Interviewer: What surface of the target does the binder cover?

Designer: A largely hydrophobic patch on an AMP-dependent synthetase/ligase from Cupriavidus. It takes in a short helix, the edge of a strand and neighbouring loops, with exposed backbone groups and a few charges.

Interviewer: The target sequence is MTETLPHAVWIESSGHAAAAMLEVGAHLAIFDGHFPATPIVPGVAQVDWAMALAPQRLPVPPRERFARLDVLKFQGIIRPGARVRLDLEWQPEKLALAFRLSSASGPHASGRIVFRSEHD

The starting design, a 92-residue minibinder, is MEEEEELTEEEREAAAYADMLLMAFFQQLSQLEAFPSQIPKNPDGKPEKEQLKEYKEQLKAEYEYIKRYFEKNGLDTEVLDELFEEFLEELR

Predicted complex (target, then binder):
Amino acid sequence: MTETLPHAVWIESSGHAAAAMLEVGAHLAIFDGHFPATPIVPGVAQVDWAMALAPQRLPVPPRERFARLDVLKFQGIIRPGARVRLDLEWQPEKLALAFRLSSASGPHASGRIVFRSEHD
Amino acid sequence: MEEEEELTEEEREAAAYADMLLMAFFQQLSQLEAFPSQIPKNPDGKPEKEQLKEYKEQLKAEYEYIKRYFEKNGLDTEVLDELFEEFLEELR
């Protein structure tokens, strides 16, 4: 089994905003090979999760139209077994997806993924 | 030089996403380099051994995540590997 995305339960969804509760299972592929020697969720995986999950609820462009990351911050470590809230906001006028990951222990990551316009 | 190089749409898409992962990695590295005071220091001013080890393990996890994507999509990892090794040398 090669699961790369945490189980997500969507708890809010409106036109340009969505929120999900993520279950960070210890079985996820990000923990393969070095578990328990790598008992953390990599920061880049958190960006990848936001990019991969957003299309389920928001009208974001395909990920290959990615242009840049703005205001990226990594804060508290996420460990296997965590329950983490993902907040997403699609900003169509900026072609940008804002994301934030947080839990009862505090913030984990935040940033803005900017996409190229559709004419490219 | 002869060359018949045409990136398929799938190859172009994989390369663009690899760039995103690399940007996130470098931004995390910049945060670490900007915060040397975030690693607890011994009285002699050197970072605590266990905290420095923990930071290196975190960066290794980031690198391996990106490398897995590169390998899955047939992307060359030599530049990524060299950059990661150079960064680890800077942390010694």

How does it sit?

Designer: Its second and third helices lie across the patch, around target Val44. All structures and outcomes here are model predictions, untested by experiment.

Interviewer: Taking the start as our working design, how does the Gln31Leu mutant fare?

Designer: It is predicted to fare worse. Binder Gln31, on the second helix, hydrogen-bonds to the backbone of target Leu72. Leucine cannot make that bond, which may be why the mutant has no reliable placement on the target.

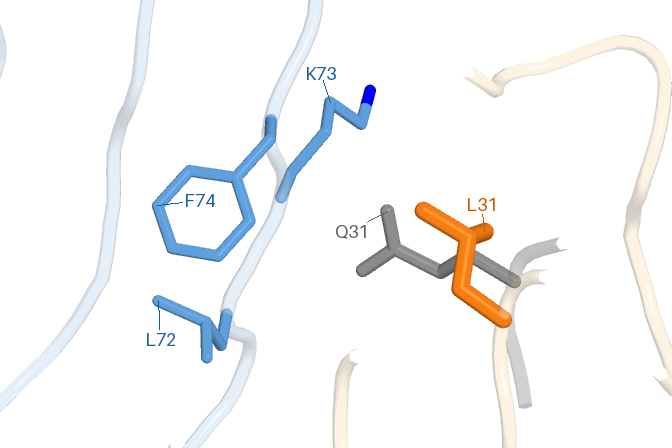
Gln31Leu near target Leu72, Lys73 and Phe74, with the old side chain gray, the new one orange and target residues blue. Dashes in these pictures mark polar contacts in a single prediction; some don't hold up in repeat predictions, and the text doesn't count them.

Interviewer: Is binding preserved, improved or reduced by Gln28Glu?

Designer: Preserved, the model says. On the same helix, either side chain rests against target Phe74. They are similar in shape, and the charge seems tolerated. Gln28 stays.

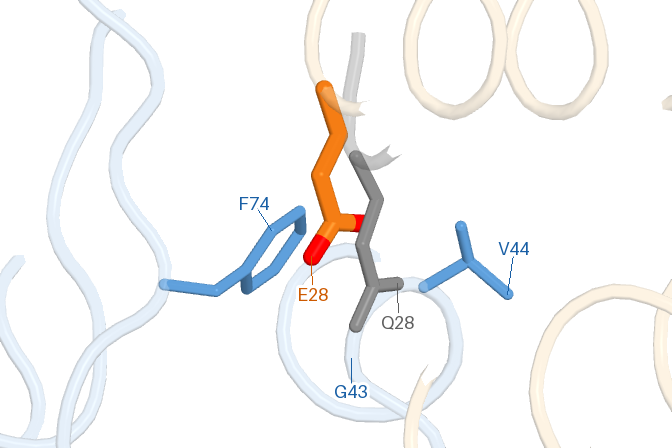
Gln28Glu with target Gly43, Val44 and Phe74.

Interviewer: Is Ile66Arg bad news for binding?

Designer: Yes, very bad news in the prediction. Binder Ile66, on the third helix, packs against target Val44, whereas the mutant finds no dependable binding position. A long, charged side chain probably suits that hydrophobic spot poorly.

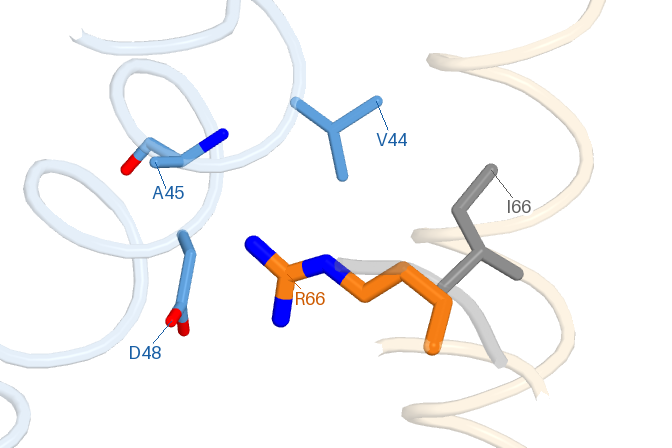
Ile66Arg with target Val44, Ala45 and Asp48.

Interviewer: Where does Phe25Asp rank against the working design?

Designer: Far below it in predicted binding. Binder Phe25, on the second helix, only grazes target Val44, yet with aspartate the docking becomes uncertain. So slight a contact hardly explains this; the ring may support the binder's own core.

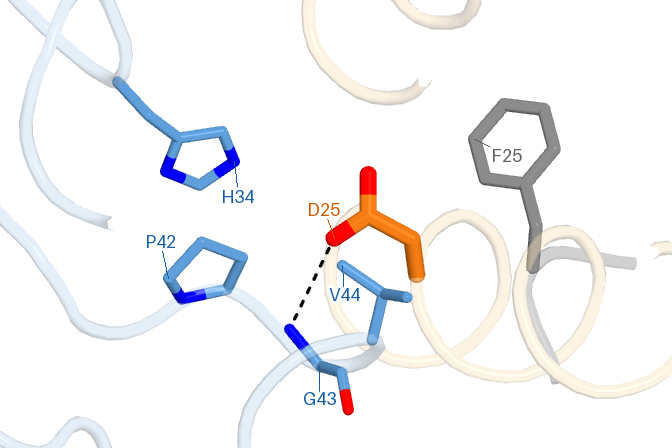
Phe25Asp with target His34, Pro42, Gly43 and Val44.

Interviewer: Is the Gln28His mutant a stronger binder?

Designer: Yes, it is predicted to be stronger. Histidine lies against target Phe74, as glutamine does. The new contacts are elsewhere: binder Gln31 reaches Phe74 too, and binder Tyr55 packs against target Gln75 and hydrogen-bonds to its backbone. The binder may sit better along that loop. His28 joins the working design.

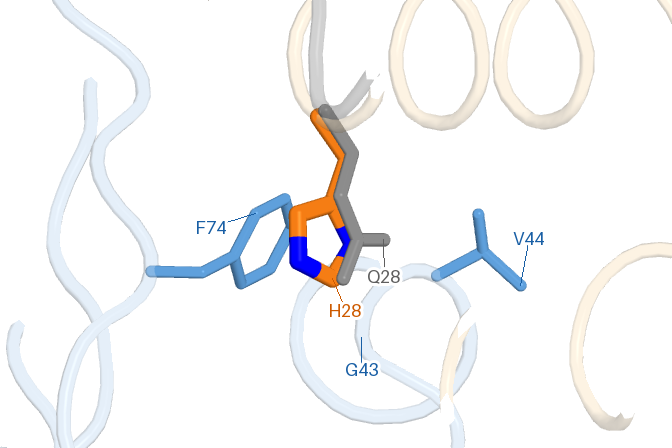
Gln28His with target Gly43, Val44 and Phe74.

Interviewer: How does Glu64Met fare?

Designer: About equally, by the model. Binder Glu64, on the third helix, leans on target His34, while methionine just brushes target Phe35. The His34 contact appears dispensable, though the glutamate is retained.

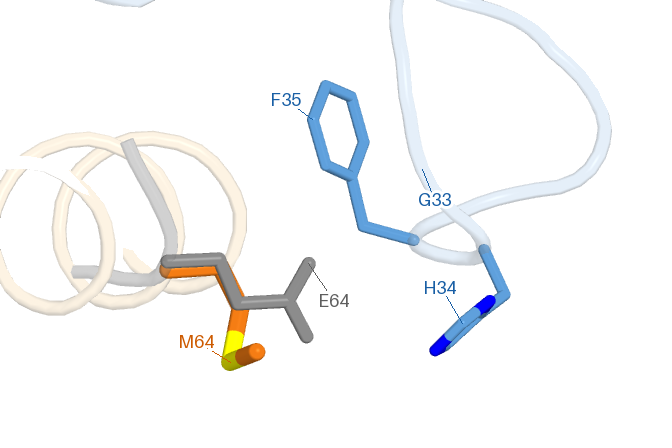
Glu64Met with target Gly33, His34 and Phe35.

Interviewer: What happens to binding with Glu62Tyr?

Designer: Predicted binding is greatly reduced. From the third helix, binder Glu62 nestles against target Pro42, Gly43 and Val44 and hydrogen-bonds to the Gly43 backbone. With tyrosine, the model cannot place the binder with confidence. The ring is probably too bulky, and it replaces a carboxylate well suited to backbone NH groups.

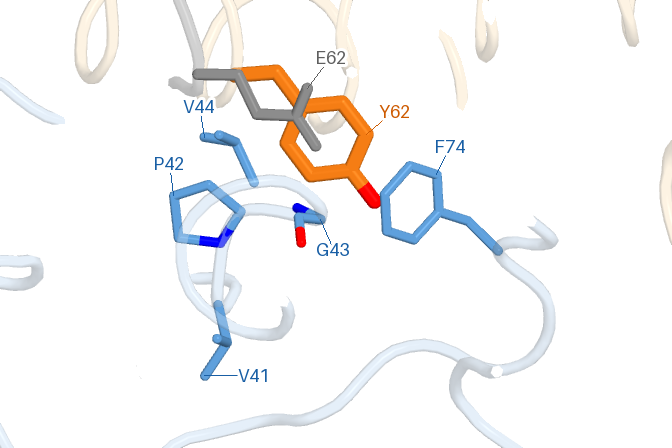
Glu62Tyr with target Val41, Pro42, Gly43, Val44 and Phe74.

Interviewer: Is Gln58Ser bad news?

Designer: Yes, binding is expected to weaken. Binder Gln58, a helical turn earlier, packs against target Ile40 and hydrogen-bonds to the backbone of target Val41. Serine keeps the packing but loses the bond, presumably for lack of reach. Binder Gln31 also parts from target Phe74.

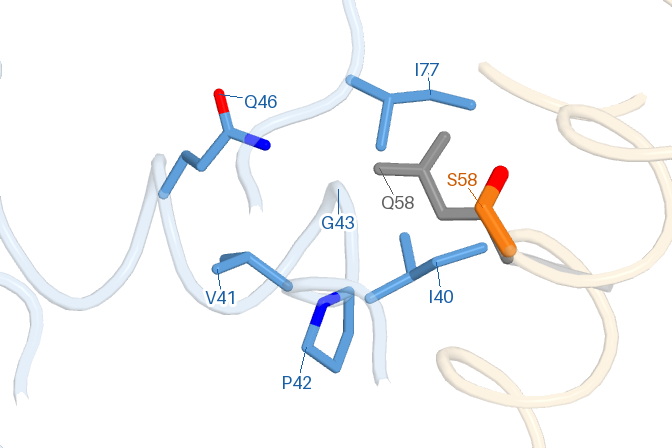
Gln58Ser with target Ile40, Val41, Pro42, Gly43 and Ile77.

Interviewer: How does Ala61Tyr rank?

Designer: Far below the working design, as modelled. Binder Ala61, also on the third helix, lightly touches target Ile40 and Pro42. Tyrosine packs against target His34, Pro36 and Ile40, but binder Pro40 and Tyr55 lose their hold on target Gln75. The ring may make its local contacts by pushing the binder out of position.

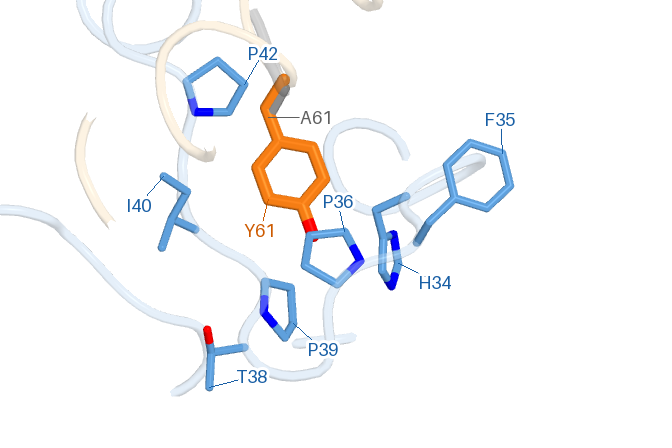
Ala61Tyr with target His34, Phe35, Pro36, Ile40 and Pro42.

Interviewer: Does Glu57Lys make a stronger binder?

Designer: No, a weaker one in the prediction. Binder Glu57, on the same helix, only skims target Ile40, and lysine makes no lasting contact. Binder Gln31 loses target Phe74, and binder Tyr55 its bond to target Gln75. The local contacts don't explain why this charge reversal matters.

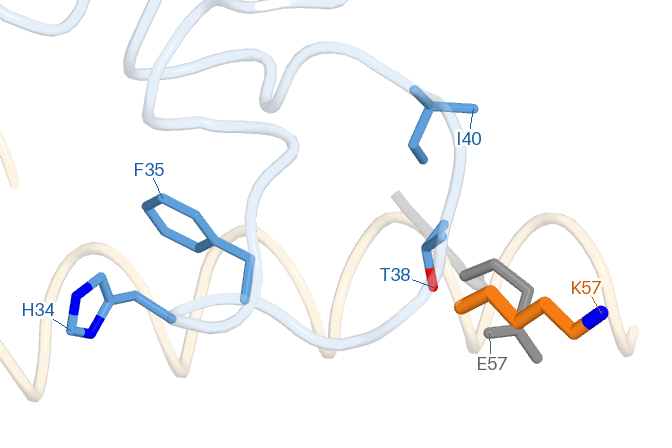
Glu57Lys with target His34, Phe35, Thr38 and Ile40.

Interviewer: How does the Ala61Glu mutant fare?

Designer: Far worse, according to the model. Like tyrosine, glutamate reaches target His34, Pro36 and Ile40 while distant contacts go, including binder Met20 with target Asp48 and binder Gln31 with target Phe74. Two such different side chains doing so poorly suggests that space is tight. Ala61 stays.

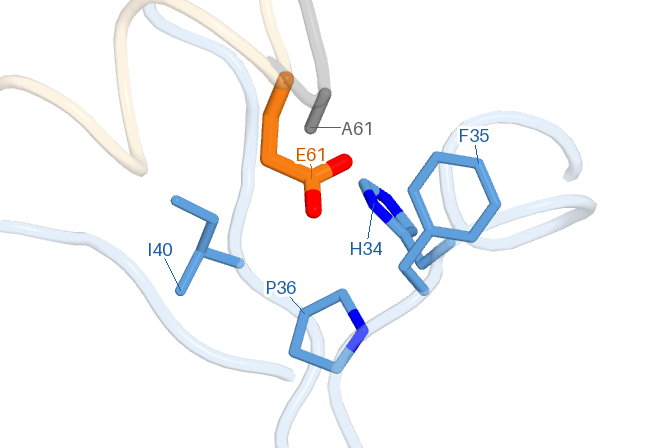
Ala61Glu with target His34, Phe35, Pro36 and Ile40.

Interviewer: Is binding preserved, improved or reduced by Glu62Asp?

Designer: Improved, in the prediction. In the working design, the glutamate bonds to the backbone of target Gly43, whereas aspartate bonds to both Gly43 and Val44. The shorter carboxylate seems to fit this helix tip better. Binder Gln58 gains target Gly43 and Ile77, and binder Lys60 meets target Phe35, although binder Met20 and Tyr55 each lose a contact. Asp62 is carried forward alongside His28.

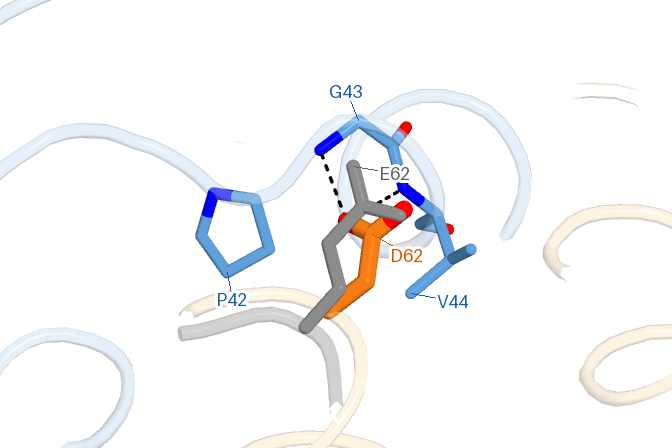
Glu62Asp with target Pro42, Gly43 and Val44.

Interviewer: Is Tyr17Arg bad news?

Designer: No, it is predicted to be good news. Binder Tyr17, on the second helix, hydrogen-bonds to target Asp48 and Arg63 and packs against both, as well as target Met51. Arginine forms a salt bridge with Asp48, which plausibly outweighs lying against the like-charged Arg63. Binder Ala16, Met20 and Met23 also gain contacts with target Arg63, Asp48 and Arg68, respectively. Arg17 joins the working design.

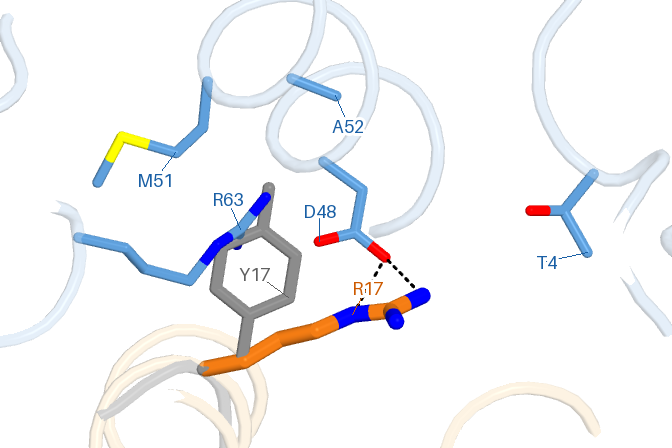
Tyr17Arg with target Asp48, Met51 and Arg63.

Interviewer: Where does Ile66Phe rank?

Designer: Below the working design in predicted binding. Isoleucine's packing against target Val44 is lost, and phenylalanine finds no steady partner, although binder Leu21 and Asp62 gain contacts. Taken with the arginine mutant, this suggests the site needs a compact shape as well as hydrophobicity.

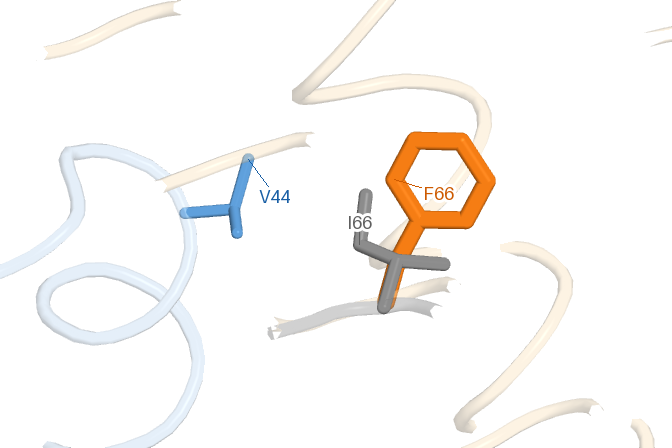
Ile66Phe with target Val44.

Interviewer: Is His28Gly a stronger binder?

Designer: No, it is expected to bind about as well. Glycine scarcely touches target Phe74, but binder Tyr55 now packs there. Binder Ala61 and Asp62 gain contacts, while binder Gln58 loses its bond to target Val41. His28 stays, though its earlier advantage is hard to credit simply to its ring meeting Phe74.

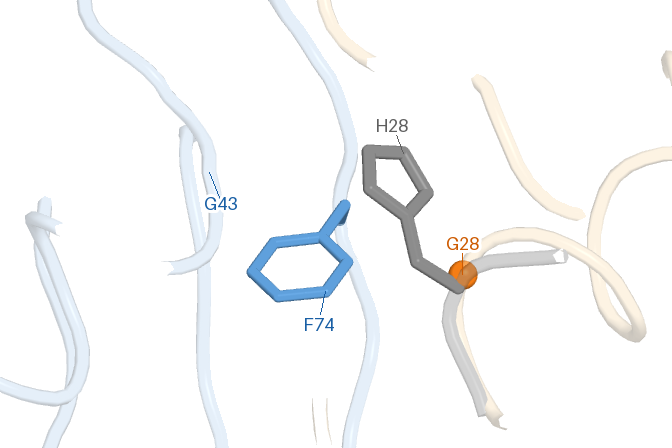
His28Gly with target Gly43 and Phe74.

Interviewer: How does Glu13Arg fare?

Designer: About equally in the model. Binder Glu13, early in the second helix, makes only glancing contact with target Arg63 and Glu64. Arginine packs against that glutamate, but binder Arg12 loses its salt bridge to it, so the changes may cancel. Glu13 remains.

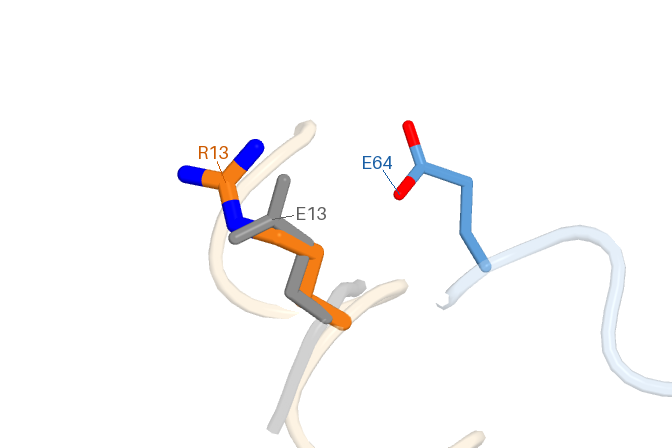
Glu13Arg with target Glu64.

Interviewer: And what does Pro43Lys do to binding?

Designer: Predicted binding is preserved. Binder Pro43, in a loop, touches target Ser105, while lysine has no consistent partner. That peripheral contact seems to matter little, and the proline stays.

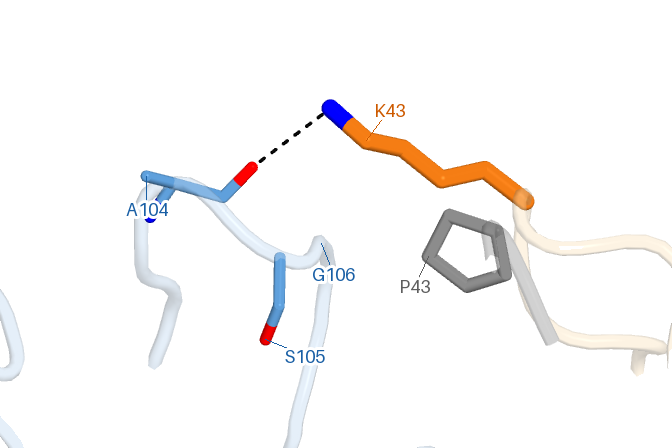
Pro43Lys with target Ala104, Ser105 and Gly106.

Interviewer: Which design is best overall?

Designer: Tyr17Arg + Gln28His + Glu62Asp, which is predicted to bind far better than the start, with a confidently modelled interface. Its sequence is MEEEEELTEEEREAAARADMLLMAFFQHLSQLEAFPSQIPKNPDGKPEKEQLKEYKEQLKADYEYIKRYFEKNGLDTEVLDELFEEFLEELR

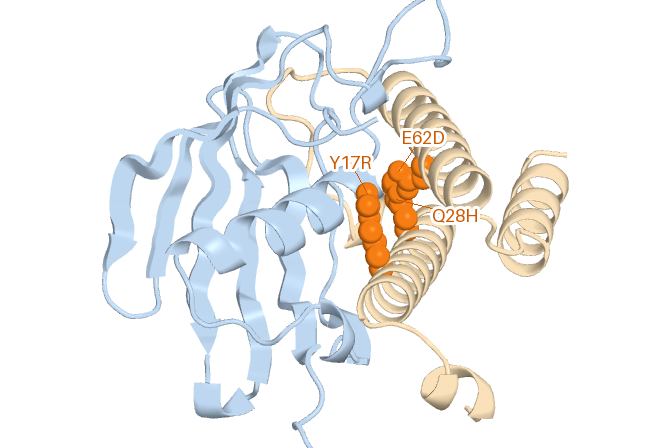
The final complex, with the target pale blue, the binder pale orange and side chains that differ from the start as orange spheres.

Interviewer: So what does this target want from a binder?

Designer: The predictions favor polar side chains that reach its exposed backbone. On the binder, that means a short carboxylate at 62 for target Gly43 and Val44, glutamine at 58 for target Val41, and glutamine at 31 for the target's Leu72 to Phe74 stretch. They also favor arginine at binder position 17, facing target Asp48, and a compact hydrophobic residue at 66, against target Val44. Binder Met20 and Tyr65 supply broad packing and binder Gln27 another backbone bond, though no mutant probes them.

Binder positions 13, 43 and 64 tolerate the substitutions tried, and at 28 histidine is favored over glutamine, with glycine doing about as well. The predictions argue against enlarging binder Ala61, putting tyrosine at 62 or arginine or phenylalanine at 66, and replacing the backbone-bonding glutamines with leucine at 31 or serine at 58. They also favor keeping binder Phe25 and Glu57, however little these touch the target.